# Mutating a minibinder against a DeoR-like sensor domain

Target sequence: MADASTTVLALIDILQAKTDLTIITNSVKLLNDYARAGFTLIGTGGGLRAHSFAFVGALACRTLEAYNVDLALISCKGLDRERGVMESNEPEALVKQVMVRQAKTRILLADHTKFDQIVFMRTLDYANLDYVITDREPKRAWVDFFKKEGVQLIY

Starting binder sequence: MRPRFSERERRMLKRIMERFKGESPEFILFAGGGYIYEFLDDDFTDEVVEELLEIFEEFLKEQ

Predicted structure:
């Protein structure tokens, strides 16, 4: 899925105090798919980017900036050890930067096809991530790199 | 019974749950849901949610 928003109010501290789960997203697909779920959904609003089916722009970013969350789940278009986590366009990159900034725990979801792919714009440095979840064991060089950077790899 | 997830996918979900076992159930389920949403081509139907919850219950019993 391209550009599913992953800035999420993971309400760990609040949920330990018996508060409901709240998800904040800019993804129209996520809002549609979770519309009947038992948890609260908050959409960011903003300009719809039709190609990614997601809200972007200043309003989307300002909405995200209003929240401090426990967990952000983000995706990417490419990973490179030198260039960082990358996106194909600036509007999505800016939204993801805010999502990561507002979260206590930051998780990148990237399948094996994203590794060693260089795309348009650097979104994040690996210092901005706590975990990477992928679908296959990466090359040894990547495993060693994530270990060096303090990023926990899950596969 | 017609499970929606393969054995590899079920193992991966349990691995995610194990990594975050000190976190709240909601945190763990959201991380699992994120995996499903991003890596699998399934829409998030009631059946997918039910199977995720079943796997989570199995994980808790194994603790």
């Amino acid at each position: 899925m391209a550009d599913a928003s992953t800035t999420v109010l993971a309400l760990i501290d609040i949920l330990q105090a018996k508060t409901d789960l709240t998800i904040i997203t800019n993804s129209v697909k996520l809002l549609n798919d979770y519309a009947r779920a038992g948890f609260t959904l908050i959409g960011t609003g903003g300009g719809l980017r039709a190609h990614s089916f997601a809200f972007v722009g200043a309003l989307a970013c300002r909405t995200l900036e209003a929240y401090n969350v426990d967990l952000a789940l983000i995706s990417c278009k490419g990973l490179d050890r030198e260039r960082g986590v990358m996106e194909s366009n600036e509007p999505e990159a800016l939204v993801k930067q805010v999502m990561v900034r507002q979260a206590k725990t930051r998780i990148l979801l990237a399948d094996h096809t994203k590794f060693d792919q260089i795309v348009f714009m650097r979104t994040l440095d690996y210092a901005n991530l706590d975990y990477v979840i992928t679908d296959r064991e990466p090359k040894r060089a990547w495993v060693d790199f994530f270990k060096k950077e303090g990023v926990q790899l899950i596969y | 019974m017609r499970p929606r997830f393969s054995e590899r996918e079920r193992r991966m979900l349990k691995r995610i749950m194990e990594r975050f076992k000190g976190e709240s159930p909601e945190f763990i389920l959201f991380a699992g849901g994120g995996y499903i949403y991003e890596f699998l081509d399934d829409d998030f139907t009631d059946e997918v949610v039910e199977e995720l919850l079943e796997i989570f219950e199995e994980f808790l019993k194994e603790q």

The target is a *Desulfosarcina ovata* protein containing the C-terminal sensor domain of a DeoR-like transcriptional repressor. Helix 1 of the 63-residue binder meets target strand residues Tyr131, Ile133 and Ile154 and the terminal Tyr155. Helix 2 covers target strand residues Leu71, Leu73 and Leu109 and reaches a target helix at Lys29 and Leu30.

All structures and outcomes here are computed rather than measured, so real binding may differ. Each mutant is made from the incumbent, the best design so far.

## 1. M12Y + F27L + Y37Q

For M12Y + F27L + Y37Q, predicted affinity falls sharply relative to the starting design. Originally, binder Met12 rests on target Ile154 and Tyr155, binder Phe27 on target Leu71 and Thr105, and binder Tyr37 on target Ala4, Lys29 and Leu30. The mutant cannot be placed reliably, and no single mutation can be blamed.

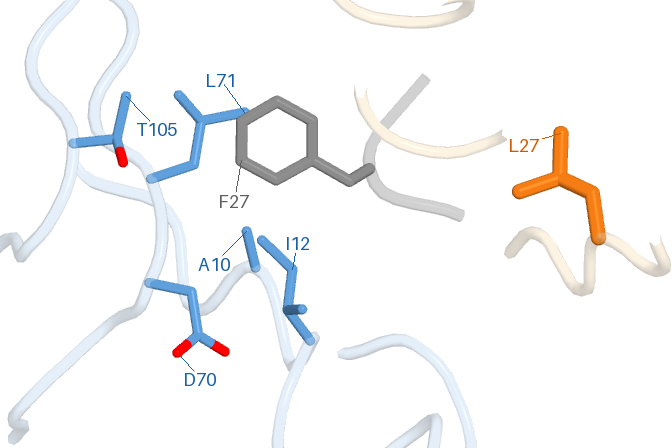
F27L laid onto the earlier pose near target Leu71 and Thr105, with the old side chain gray, the new one orange and target residues blue. Only one of the repeated predictions is pictured each time, with dashes for its possible hydrogen bonds; the text follows the consensus of the predictions, so the two can differ.

## 2. I16W + E26Q + Y37M

The expected effect of I16W + E26Q + Y37M is much weaker binding. Binder Ile16 contacts target Ile133, binder Glu26 lies against target Leu15 and Leu21, and binder Tyr37 hydrogen-bonds to the backbone of target Leu30. Added bulk, lost charge or the missing hydroxyl could each matter, but no dependable pose emerges to distinguish them.

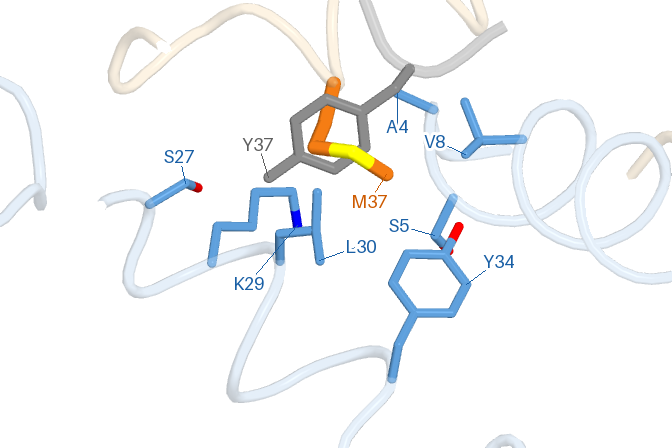
Y37M near target Ala4, Lys29 and Leu30.

## 3. R15Q + I16A + F27N

Against the incumbent, R15Q + I16A + F27N loses heavily on predicted affinity. Binder Arg15 normally hydrogen-bonds to the backbone of target Tyr155. The other two mutations remove nonpolar surface facing target Ile133 and Leu71, which plausibly hurts, although the mutant's placement is uncertain. The starting design remains the incumbent.

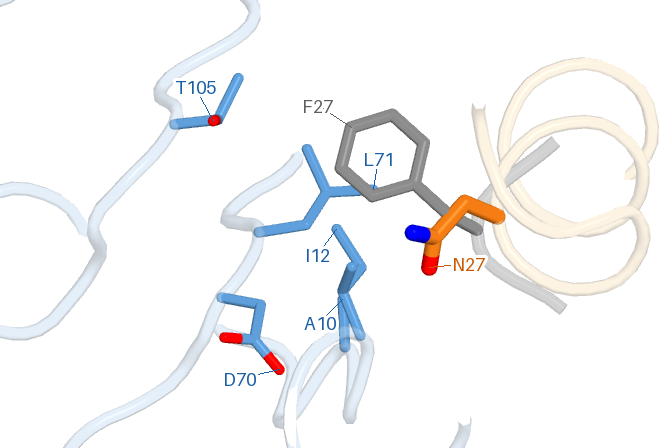
F27N laid onto the earlier pose near target Asp70, Leu71 and Thr105.

## 4. F30L

F30L is a predicted gain for binding. In helix 2, binder Phe30 touches target Ile23, Leu71 and Leu73, whereas leucine touches target Leu11 and Leu71. The binder shifts, bringing its Val49 onto target Ile14 and taking its Phe44 off target Tyr34. A smaller hydrophobic side chain may let the helix settle more comfortably. F30L is carried forward.

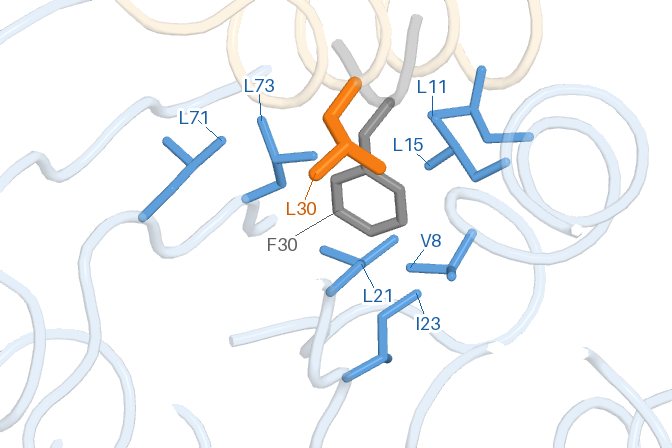
F30L among target Leu11, Ile23, Leu71 and Leu73.

## 5. E26A

If the binder acquires E26A, the complex is expected to be far less stable. In the new incumbent, binder Glu26 lies against target Lys18 and forms a salt bridge with it. Alanine offers neither the reach nor the charge, which may explain why the mutant finds no clear binding position.

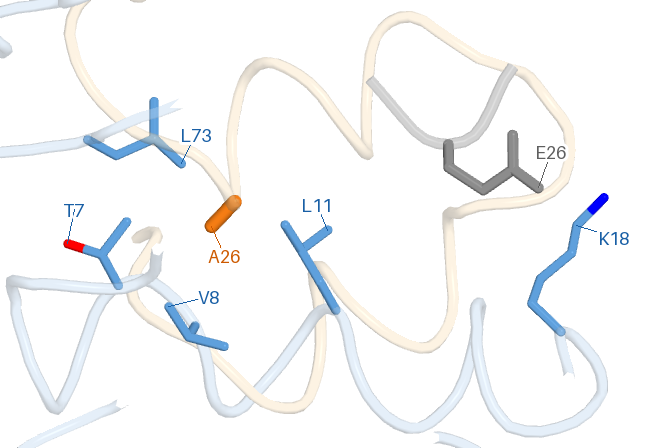
E26A laid onto the earlier pose near target Leu11 and Lys18.

## 6. M12V

As a variant of the incumbent, M12V is a weaker predicted binder. Binder Met12 spans target Ile154 and Tyr155, but the shorter valine reaches only the latter. The pose also shifts: binder Tyr37 trades target Thr6 for target Leu30, and binder Val49 leaves target Ile14. Reduced packing may be the cost in this background, and methionine stays.

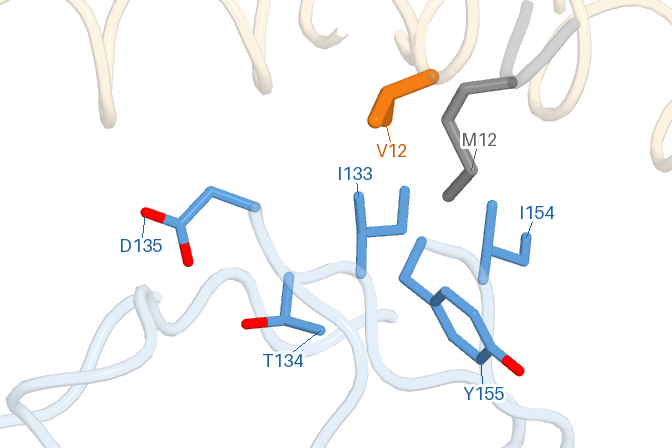
M12V beside target Ile154 and Tyr155.

## 7. G33E

For G33E, predicted affinity falls steeply relative to the incumbent. Binder Gly33, in helix 2, only grazes target Leu11. Glutamate adds a long, charged side chain that this incumbent's arrangement may not accommodate, but without a trustworthy pose the cause stays open.

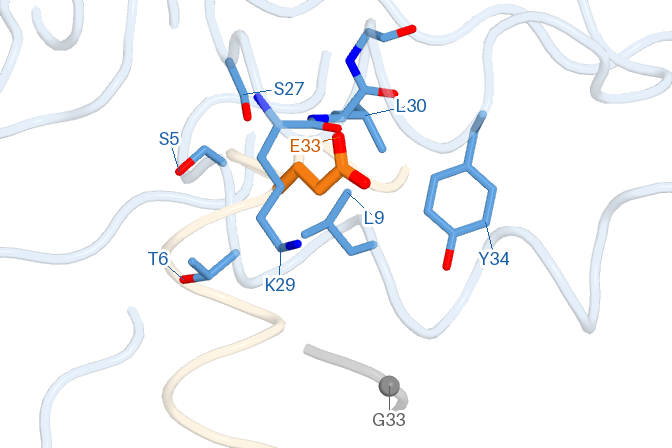
G33E laid onto the earlier pose near target Lys29, Leu30 and Tyr34.

## 8. F27Y

The modelled effect of F27Y is that binding gets much weaker. Binder Phe27 sits against target Leu71 and Thr105, while the mutant has no convincing placement. Tyrosine adds only a hydroxyl, so this spot may lack the room or the hydrogen-bond partner that the group needs.

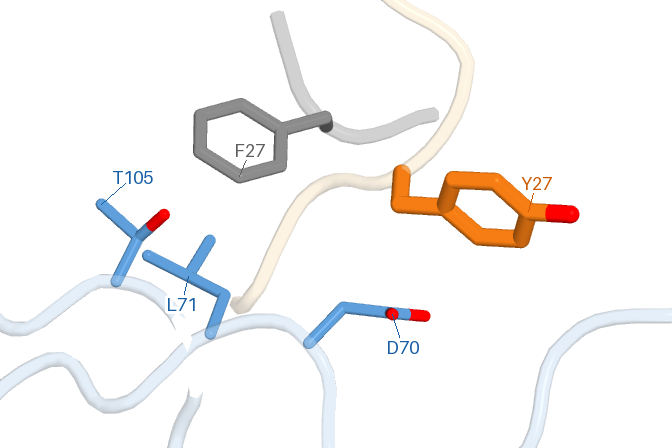
F27Y laid onto the earlier pose near target Asp70, Leu71 and Thr105.

## 9. R15N + A31V + F44L

Against the incumbent, R15N + A31V + F44L wins on predicted affinity. Binder Asn15 keeps the hydrogen bond to the backbone of target Tyr155. Binder Val31 presses on target Ile107, which alanine merely brushes, and loop residue Leu44 meets target Tyr34, where phenylalanine has no stable contact. The pose shifts, and binder Asp43 gains a salt bridge with target Lys29. Fuller hydrophobic packing probably helps, though no mutation is isolated. All three are carried forward.

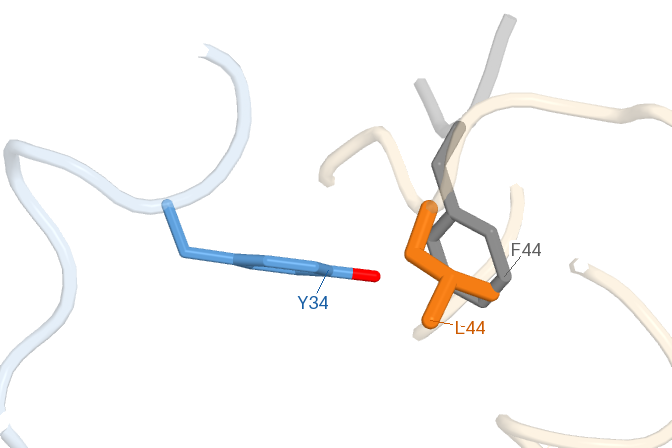
F44L beside target Tyr34, with the old binder laid onto the new pose.

## 10. F39V

F39V is a computed gain for binding. Binder Phe39 contacts target residues 109–111 and 133–135, where two strands run into loops. Valine keeps all of these except target Ala110. Binder Tyr35 gains contact with target Ile133, while binder Arg19 loses a hydrogen bond to the backbone of target Leu153. Less bulk may let helix 2 fit more closely. F39V is carried forward.

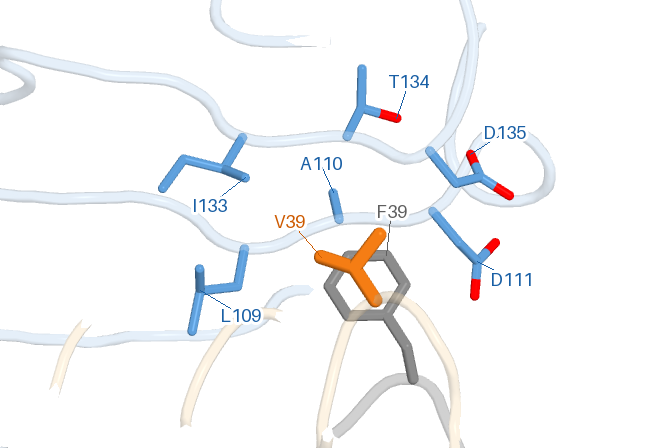
F39V among target Leu109, Asp111, Ile133 and Asp135.

## 11. E26D + L29A + Y37E

With E26D + L29A + Y37E, the complex is predicted to be much less stable. Binder Glu26 now only skims target Leu15 and Thr19, whereas aspartate contacts target Lys18 and Leu21. Binder position 29 remains marginal. Binder Tyr37 rests on target Thr7, but glutamate there finds no lasting partner, a possible source of the loss.

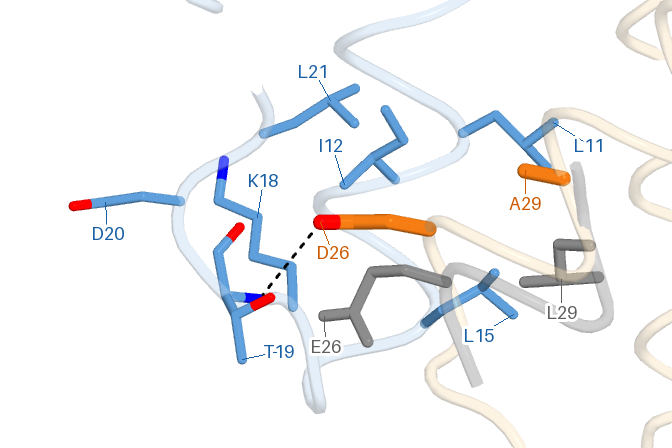
E26D + L29A near target Leu11, Leu15, Lys18 and Leu21.

## 12. G33A + Y37D + V39F

G33A + Y37D + V39F is modelled as a far weaker binder than the incumbent. Binder Ala33, like glycine, scarcely reaches the target. Binder Asp37 gives up target Thr7 for glancing contacts nearby. Restoring binder Phe39 recovers target Ala110, but binder Tyr35 leaves target Ile133, consistent with mutant 10. A renewed hydrogen bond from binder Asn15 to target Tyr155 evidently does not compensate.

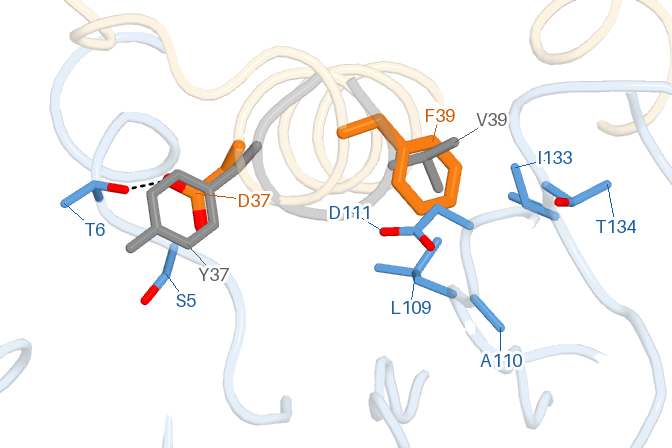
V39F + Y37D near target Ser5, Thr6, Leu109 and Ile133.

## 13. Y35H + V49I + L53S

For Y35H + V49I + L53S, predicted affinity drops far below the incumbent's. Binder Tyr35 leans on target Ile133. In helix 3, binder Val49 touches target Leu11 and Ile14, and binder Leu53 also touches the latter. Histidine and serine may be too polar for these partners, though the mutant yields no reliable pose.

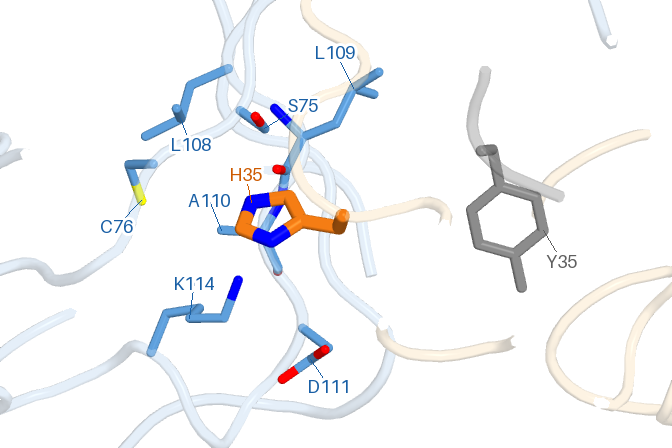
Y35H laid onto the earlier pose near target Ser75, Leu109 and Asp111.

## 14. P25W

The expected effect of P25W is a severe weakening of binding. Binder Pro25 has no persistent target contact and the mutant's position is unresolved, so contacts do not explain the result. Proline often suits the start of a helix and may help shape helix 2.

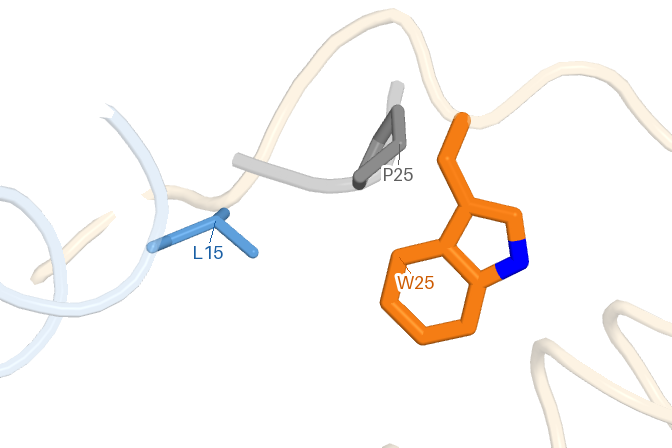
P25W laid onto the earlier pose near target Leu15.

## 15. F27V + Y37F + E38D

Against the incumbent, F27V + Y37F + E38D loses badly on computed affinity. Binder Val27 loses target Thr105 and hardly reaches target Leu71. Binder Phe37 moves from target Thr7 to target Thr6, Lys29 and Leu30, while binder Asp38 keeps target Leu109. Elsewhere, binder Ile16 and Val31 lose target Ile133 and Leu71, respectively. Thinner packing over the strands is a plausible cause.

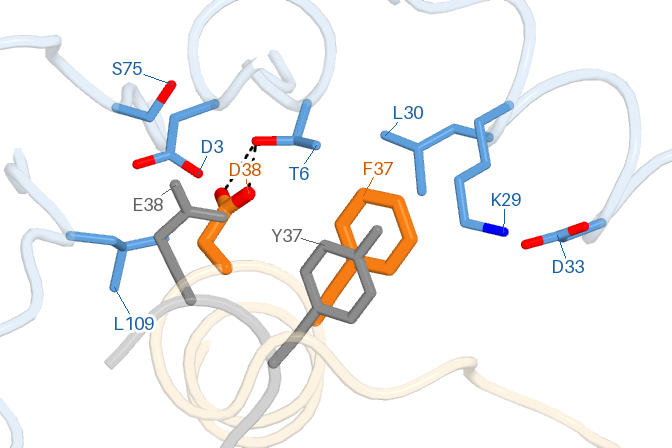
E38D + Y37F near target Thr6, Lys29, Leu30 and Leu109.

## 16. M12V + G33E + Y35F

M12V + G33E + Y35F is a predicted gain for binding. Binder Val12 again keeps only target Tyr155, binder Glu33 hydrogen-bonds to target Tyr34, and binder Phe35 preserves the contact with target Ile133. Binder Asn15 regains its bond to target Tyr155 and binder Val39 adds target Ala110, while binder Arg8 loses its bond to the backbone of target Asp135.

M12V and G33E each lose alone in an earlier background. The intervening mutations, Y35F or the combination itself may account for the reversal. All three are carried forward.

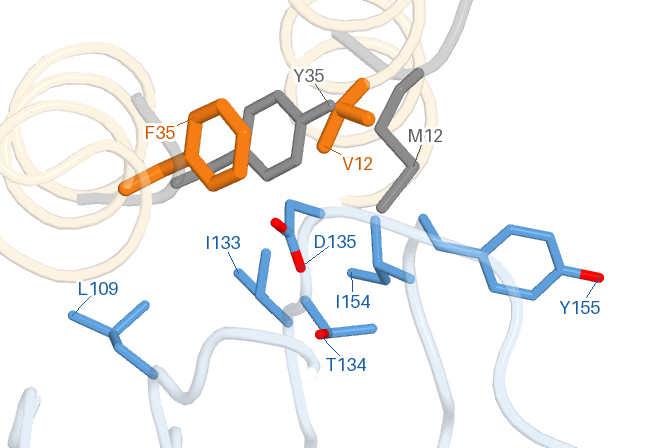
M12V + Y35F near target Ile133, Ile154 and Tyr155.

## 17. R4F + E26A + L53I

If the binder acquires R4F + E26A + L53I, the modelled complex is far less stable. Binder loop position 4 has no regular target contact before or after. Binder Ala26 loses target Lys18 and only brushes target Thr19, while binder Ile53 gains target Thr7 and Leu11 in a shifted pose. Mutant 5 makes E26A a suspect, although it is not isolated here.

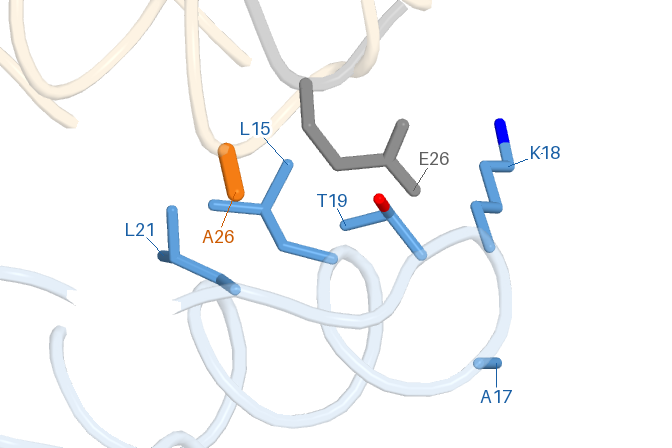
E26A near target Leu15, Lys18 and Thr19.

## What the target wants

Mutant 16 is the overall best, with much stronger predicted binding than the start. It carries M12V + R15N + F30L + A31V + G33E + Y35F + F39V + F44L.

Final binder sequence: MRPRFSERERRVLKNIMERFKGESPEFILLVGEGFIYEVLDDDLTDEVVEELLEIFEEFLKEQ

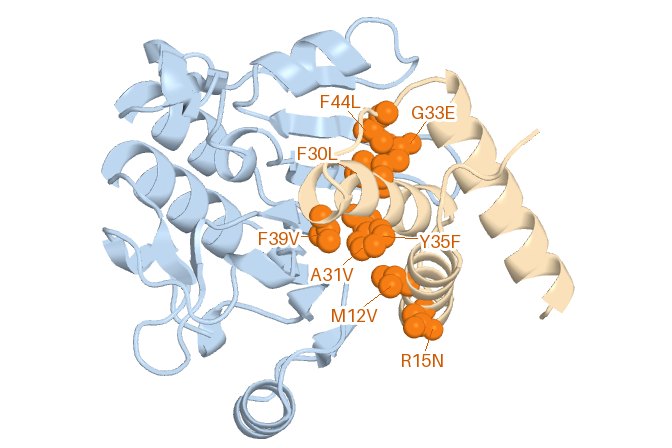
The final complex, with the target pale blue, the binder pale orange and side chains that differ from the start as orange spheres.

The predictions favor a hydrophobic face sized to the target's strands. Binder Phe27 covers target Leu71 and Thr105, binder Phe20 covers target Ile107, Tyr131 and Ile154, and binder Ile16 and Phe35 meet target Ile133. At binder positions 30 and 39, leucine and valine, respectively, outperform phenylalanine, while valine at position 31 reaches target Leu71 and Ile107.

Polar contacts accompany this face. Binder Asn15 and Arg19 hydrogen-bond to the target's Tyr155 backbone and Gln152, and the acidic binder residues Glu26 and Asp43 meet target Lys18 and Lys29. Binder Glu33 bonds to target Tyr34 but, like binder Val12, appears to depend on its background.

The predictions argue against a hydroxyl on binder Phe27, alanine at position 26 and tryptophan in place of Pro25. They also favor keeping the ring at binder position 27 and tyrosine at 37, though less firmly, because every mutant that removes either carries other mutations too.